Mutating a nanobody against YhbY

The target is the ribosome assembly RNA-binding protein YhbY, from the FCB group.

Target sequence: MKLIAKQRQFLKGLGHSLKPVIQVGKDGLSESVLSSISKALDDHELIKINVLETADLDRKIAPQLLASAVNAEVVQTLGRKILLFRRNKKKPKIQLPDTPELKDTREK

Starting nanobody, numbered sequentially along the chain: QVQLQESGGGLVQAGGSLRLSCAASGNISSLIFMGWYRQAPGKEREFVAGIVRDVILYADSVKGRFTISRDNAKNTVYLQMNSLKPEDTAVYYCAASLLTGLRPYWGQGTQVTVSS

Co-folded model of the target and the binder:
Amino acid sequence: MKLIAKQRQFLKGLGHSLKPVIQVGKDGLSESVLSSISKALDDHELIKINVLETADLDRKIAPQLLASAVNAEVVQTLGRKILLFRRNKKKPKIQLPDTPELKDTREK
Amino acid sequence: QVQLQESGGGLVQAGGSLRLSCAASGNISSLIFMGWYRQAPGKEREFVAGIVRDVILYADSVKGRFTISRDNAKNTVYLQMNSLKPEDTAVYYCAASLLTGLRPYWGQGTQVTVSS
Repeated sequence: MKLIAKQRQFLKGLGHSLKPVIQVGKDGLSESVLSSISKALDDHELIKINVLETADLDRKIAPQLLASAVNAEVVQTLGRKILLFRRNKKKPKIQLPDTPELKDTREK
Repeated sequence: QVQLQESGGGLVQAGGSLRLSCAASGNISSLIFMGWYRQAPGKEREFVAGIVRDVILYADSVKGRFTISRDNAKNTVYLQMNSLKPEDTAVYYCAASLLTGLRPYWGQGTQVTVSS
């Protein structure tokens, strides 16, 4: 699902203090690297990745290439750091703004 | 194992239009990116426009003037270049990447020359 501008800003704020959890080096977008990224997205929904210079990836397309390979959204790119978001539909972790909340239907 | 066949370059006056085409063939089942780069004499190759899966990307210098599109049935991308300027003069290269590959495949390039 595409993120709207308000949701991107919210996620950027959450991501500001995150440390990169995965380094993409000379192995690039290998199956094991993509699997590690996908698992981190399942666990956290919002992760930061560092693409090392040795990765030999085009900086203009690398963020979108990476995101598309793991079915994620690019939230932010700062230098070689990429902030990715992927909703875990089974076990949601992050409540995005401007999405309907489940209402508490406890009634009286 | 991927072949890229480009067409559509040429000479045009400033303000004019050209349309480039690039067809991909070969072992393209994991194709995730197709797009265009350009290289002017004495300069580095730079990204122009591309499609990653379903996301369209443009360089800032061409936004609003160039449009990239795709015909999935033909595995072909098109670059419609409008309002051309002399600074758009370059060799334009089609590029494609597979999900399993790190380095893009490149076309042979087609010259675009914009005269003032």

Every structure and effect described here comes from computational prediction, and none has been measured.

Consider I32T, R53H and L102S together. Do they raise, lower or preserve binding? They are predicted to lower it. In the starting binder, Ile32 rests against target Leu65, Ser68 and Ala69, Arg53 hydrogen-bonds to the backbone of target Ser68, and Leu102 lies on target Gly28. The variant cannot be placed reliably, and no single mutation can be blamed. The starting design remains the current lead.

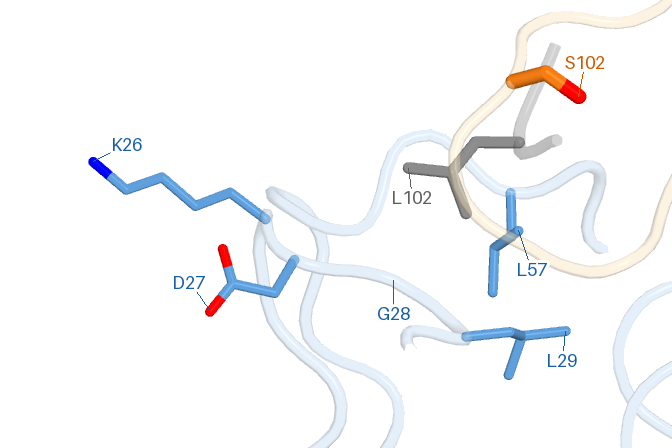
L102S is overlaid on the earlier pose near target Asp27, Gly28 and Leu29, with the old side chain gray, the new one orange and target residues blue. In every panel, a dashed line is a polar contact in that particular model; the text follows the consensus of the predictions, so the two can differ.

Should we expect V52S to boost binding? No, expect a decline. Val52, in the binder's CDR2, sits against Gln64 and Leu65 on a target helix. Serine is smaller and polar, so it probably covers that surface less well, though the variant gives no dependable structure to check.

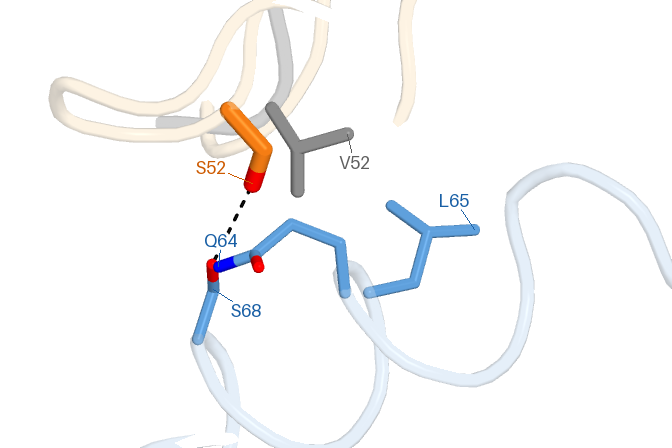
V52S is shown beside target Gln64, Leu65 and Ser68.

Does L102F make this a weaker binder? Not weaker, just about equivalent in the prediction. This CDR3 side chain trades its contact with target Gly28 for contacts with target Leu29 and Leu65. An aromatic ring suits those leucines, but the exchange brings no clear advantage and is not kept.

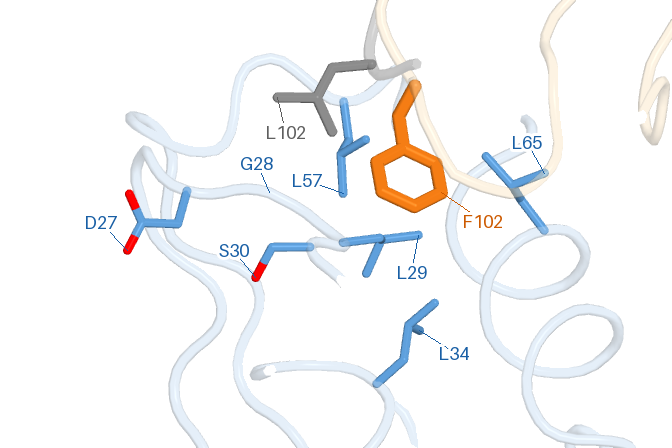
L102F is shown with target Gly28, Leu29 and Leu65.

Would V52L, R53L and V55L help or hurt the interaction? They are predicted to hurt it badly. Both CDR2 valines lean on target Gln64, while binder Arg53 bonds to target Ser68. Longer side chains might crowd the helix, and leucine's side chain cannot donate a hydrogen bond, but without a trustworthy model of the complex these remain guesses.

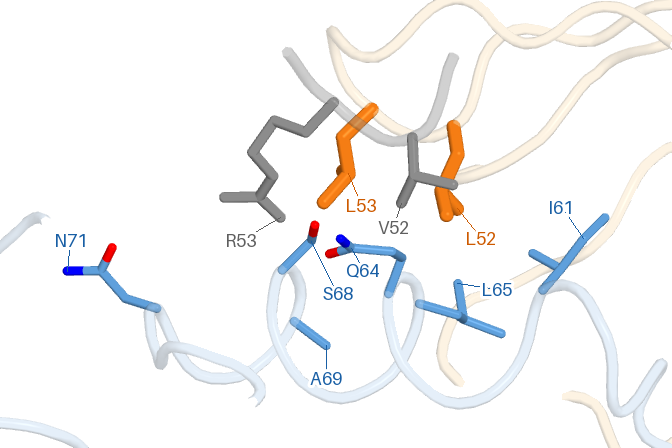
V52L and R53L are shown along target Gln64, Leu65 and Ser68.

Would the T100Y variant bind better or worse than the current lead? Far better, by prediction. Thr100 in CDR3 has no consistent contact with the target, whereas Tyr100 reaches Glu31 and Leu34 on another target helix. Its broad ring can lie against leucine and the carbon stretch of glutamate, which plausibly explains the gain. This variant becomes the current lead.

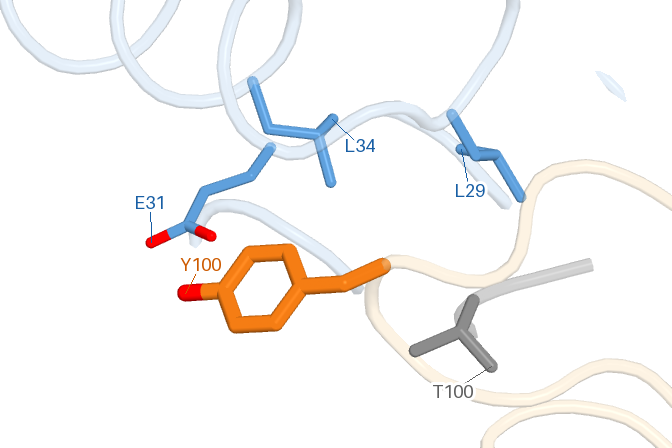
T100Y is shown with target Leu29, Glu31 and Leu34.

Is binding preserved when V52S is made with Tyr100 in place? No, predicted binding is reduced. Binder Ser52 forms a hydrogen bond to target Ser68 but gives up valine's packing against Gln64 and Leu65, and binder Ile32 loses touch with Ser68. The new bond apparently does not repay the lost packing, so valine stays.

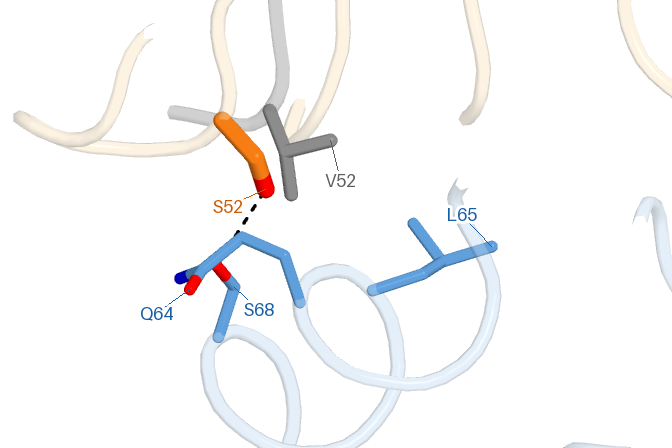
V52S in the Tyr100 design is shown near target Gln64, Leu65 and Ser68.

Consider S97Y. Does it raise, lower or preserve binding? It raises predicted binding. Ser97 in CDR3 makes no lasting contact, but tyrosine settles against target Leu29, Leu57, Ile61 and Leu65. These form a hydrophobic patch where loops meet a helix, and the ring likely buries surface that serine cannot reach. The current lead now carries Tyr97 and Tyr100.

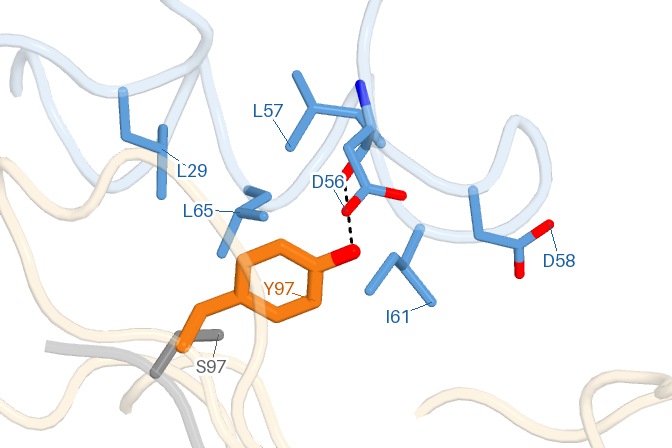
S97Y is shown among target Leu29, Leu57, Ile61 and Leu65.

Should we expect I32V, R53F and L102T to boost binding? No, expect little change. Binder residue 32 shifts from target Ser68 and Ala69 to Leu65. Binder Phe53 lies against Ser68 and Ala69, without the hydrogen bonds that arginine makes to target Ser68 and Asn71. In CDR3, Thr102 keeps target Asp27 but not Ser30, and Leu99 leaves target Ala69. Gains and losses seem to balance, and the current lead stands.

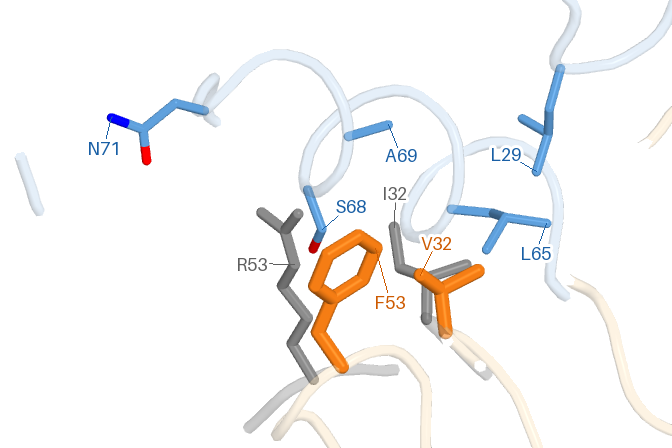
R53F and I32V are shown with target Leu65, Ser68, Ala69 and Asn71.

Does R53F alone make the nanobody a weaker binder? Yes, it is predicted to be weaker. The hydrogen bonds to target Asn71 and the Ser68 backbone disappear, and the ring only grazes Ser68. In this setting phenylalanine seems to offer little in exchange for arginine's polar contacts.

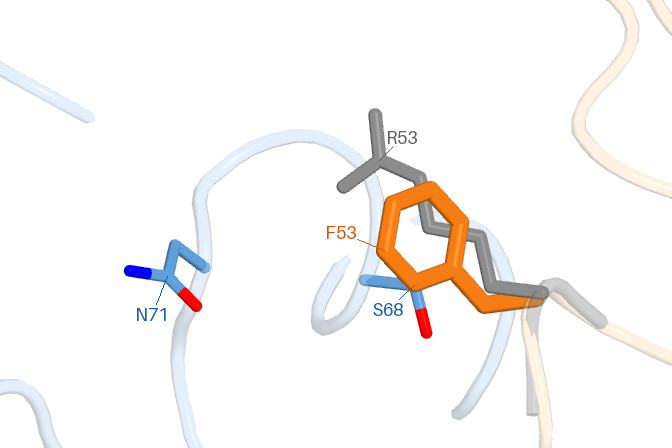
R53F is shown beside target Ser68 and Asn71.

Would I32V alone help or hurt? It hurts the computed interaction. Ile32 in CDR1 presses on target Ser68 and Ala69, while the shorter valine merely brushes Leu65 and Ser68. Binder Tyr97 also loses target Leu29. Reach probably matters here. Notice that I32V and R53F each cost something alone, yet are tolerated together with L102T, so their effects do not simply add.

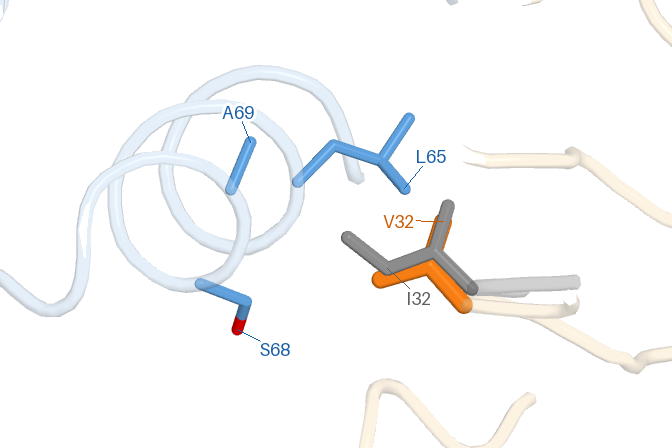
I32V is shown with target Leu65, Ser68 and Ala69.

Would a variant with Y97K, G101N and P104T bind better or worse than the current lead? Neither; it is predicted to be about the same. Of the target's hydrophobic patch, binder Lys97 retains only Leu65. Binder Asn101 skims target Leu29, Thr104 lacks proline's faint contact with target Asp56, and Leu102 picks up target Gly28. Lysine's long carbon chain may partly stand in for the ring, but the contacts do not fully explain the tolerance. These mutations are not kept.

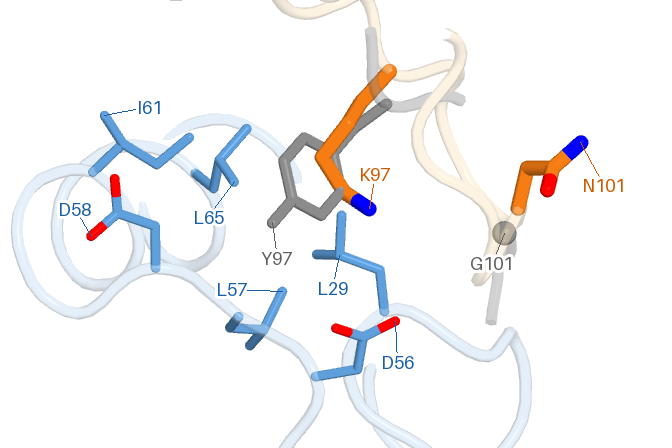
Y97K and G101N are shown near target Leu29, Leu57, Ile61 and Leu65.

Is binding preserved in the L102T variant? Yes, modelled binding is essentially preserved. Threonine stays against target Asp27 and lets go of Ser30. Since phenylalanine was also tolerated, this spot beside the target loop appears undemanding. The current lead is unchanged.

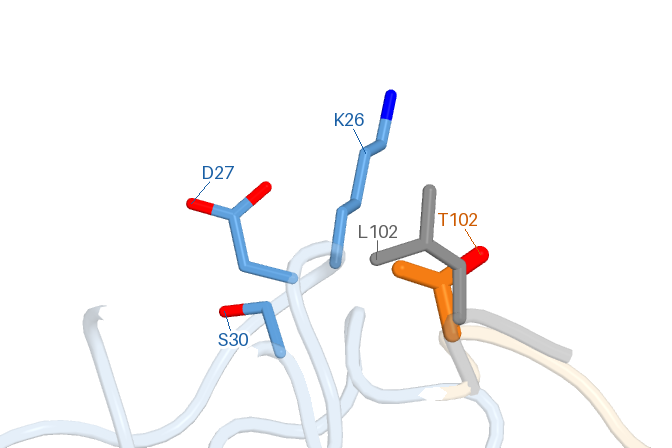
L102T is shown beside target Lys26, Asp27 and Ser30.

Consider V52W, R53Y and R103E. Do they raise, lower or preserve binding? They lower predicted binding sharply, and no credible bound arrangement emerges. Binder Arg103 normally forms a salt bridge with target Asp56, which glutamate would be expected to repel. Tryptophan may be too bulky for valine's place against target Gln64 and Leu65, and tyrosine may not reproduce the hydrogen bonds of binder Arg53. Any of these could contribute.

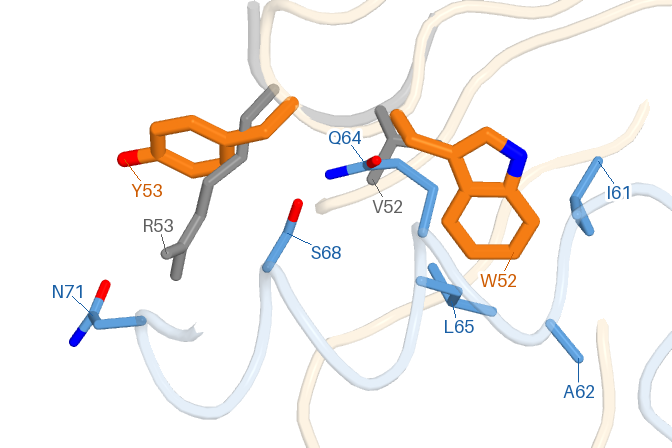
R53Y and V52W are overlaid on the earlier pose near target Gln64, Leu65, Ser68 and Asn71.

Should we expect R53Y, Y97D and L102Y to boost binding? No, expect a steep decline. Binder Tyr53 touches target Ser68 without arginine's hydrogen bonds, Tyr102 keeps target Ser30 but loses Asp27, and Asp97 scarcely reaches target Ile61 and Leu65. A short, charged side chain facing a hydrophobic patch is a reasonable suspect, although this variant does not isolate it.

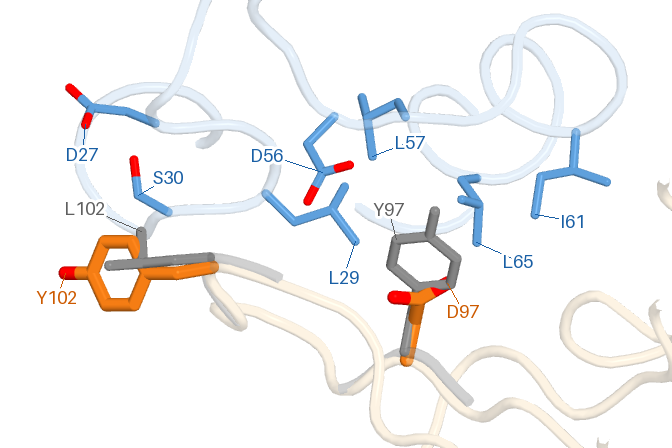
Y97D and L102Y are shown with target Asp27, Ser30, Ile61 and Leu65.

Do V52R, Y97N and G101A make this a weaker binder? Yes, far weaker in the prediction, with no reliable placement on the target. Arginine brings bulk and charge where binder Val52 fits against the helix, and asparagine removes the ring that covers the hydrophobic patch. Alanine may restrict the CDR3 backbone near target Leu29 and Ser30. Their separate effects are unknown.

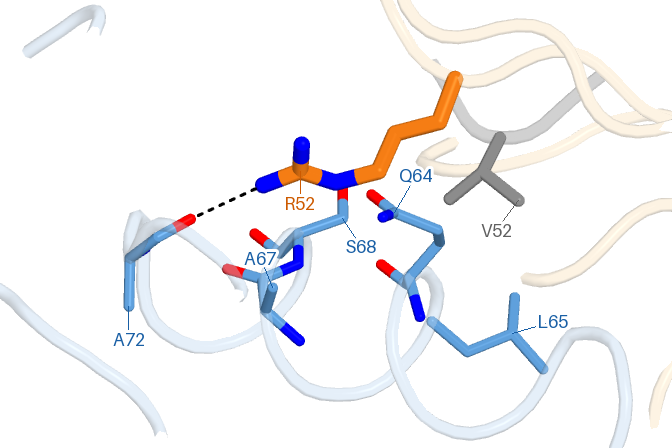
V52R is shown near target Gln64, Leu65 and Ser68.

Would R53F, L102T and P104T help or hurt? They are predicted to help. Where binder Pro104 hardly meets target Asp56, Thr104 hydrogen-bonds to it, with the backbones of both residues taking part. Binder Thr102 holds target Asp27, Phe53 gives up arginine's bonds and only skims target Ser68, Ile32 loses Ser68, and Tyr97 loses target Ile61.

R53F alone was unfavorable and L102T neutral, which suggests a role for P104T, since replacing proline supplies both a backbone NH and a hydroxyl. Yet Thr104 made no stable contact alongside Y97K and G101N, so the gain belongs to the combination. All three mutations enter the current lead.

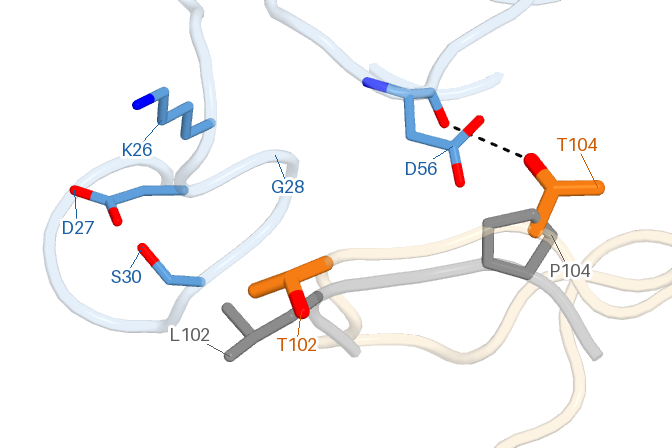
L102T and P104T are shown with target Asp27, Ser30 and Asp56.

Would a variant with V55T, G101Y and T102N bind better or worse than the current lead? Far worse, by prediction. Binder Thr55 still rests on target Gln64, but Tyr101 loses glycine's backbone hydrogen bond with target Leu29. Binder Tyr100 loses its own backbone bond to Leu29, along with its packing against target Glu31 and Leu34.

New contacts do not compensate: binder Asn102 bonds to the backbones of target Asp27 and Leu29, binder Leu99 reaches target Leu29 and Leu34, and binder Leu57 meets target Gln64. CDR3 seems to have rearranged, perhaps because its earlier shape relied on glycine's flexibility. The variant is set aside.

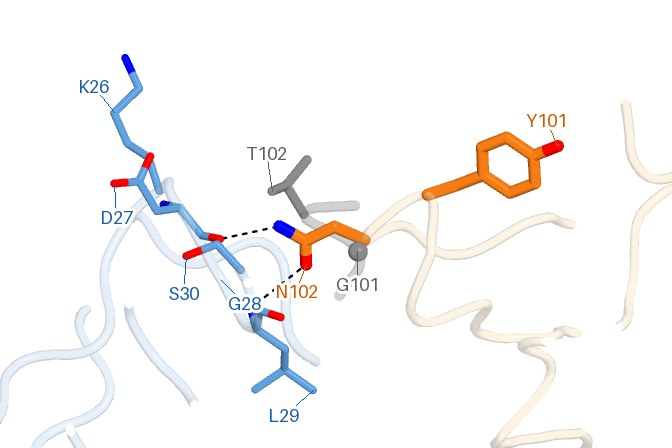
T102N and G101Y are shown along target Asp27, Gly28, Leu29 and Ser30.

The best design overall carries R53F, S97Y, T100Y, L102T and P104T. It is predicted to bind far better than the starting nanobody, and its interface is modelled with confidence.

Final sequence: QVQLQESGGGLVQAGGSLRLSCAASGNISSLIFMGWYRQAPGKEREFVAGIVFDVILYADSVKGRFTISRDNAKNTVYLQMNSLKPEDTAVYYCAAYLLYGTRTYWGQGTQVTVSS

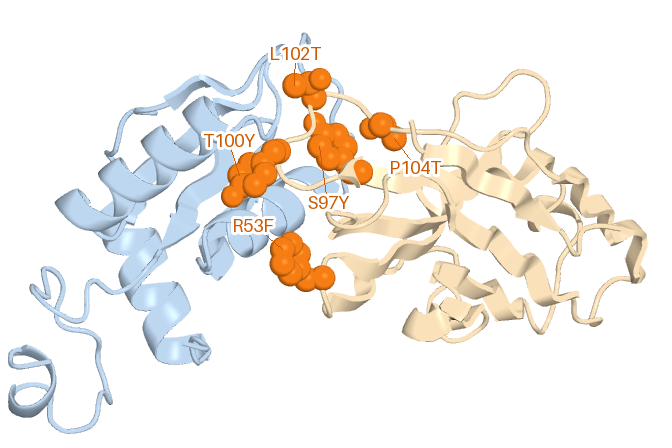
The final complex is shown with the target pale blue, the binder pale orange and the side chains that differ from the start as orange spheres.

What does this target want from a binder? The predictions favor large side chains that carry CDR3 onto nonpolar surface: Tyr100 against target Glu31 and Leu34, and Tyr97 against target Leu29, Leu57 and Leu65. They also favor a loop shape that lets the backbones of binder Tyr100 and Gly101 pair with target Leu29, and lets binder Thr104, in the company of Phe53 and Thr102, bond to target Asp56. Binder position 102 accepts leucine, phenylalanine or threonine.

Along the target helix from Ile61 to Ala69, the predictions favor branched hydrophobic side chains, with binder Val52 preferred to serine and Ile32 to valine as single changes. Binder Phe33, Phe47, Val55, Leu57 and Leu99 also line this helix, and Tyr37 bonds to target Asp58, though none was changed alone. Phenylalanine at binder position 53 fares well only in combination. The designs to avoid, by these predictions, are those that put serine at binder position 52, along with combinations that place bulk at 52, a short polar residue at 97 or a negative charge at 103, or that pull Tyr100 away from the target.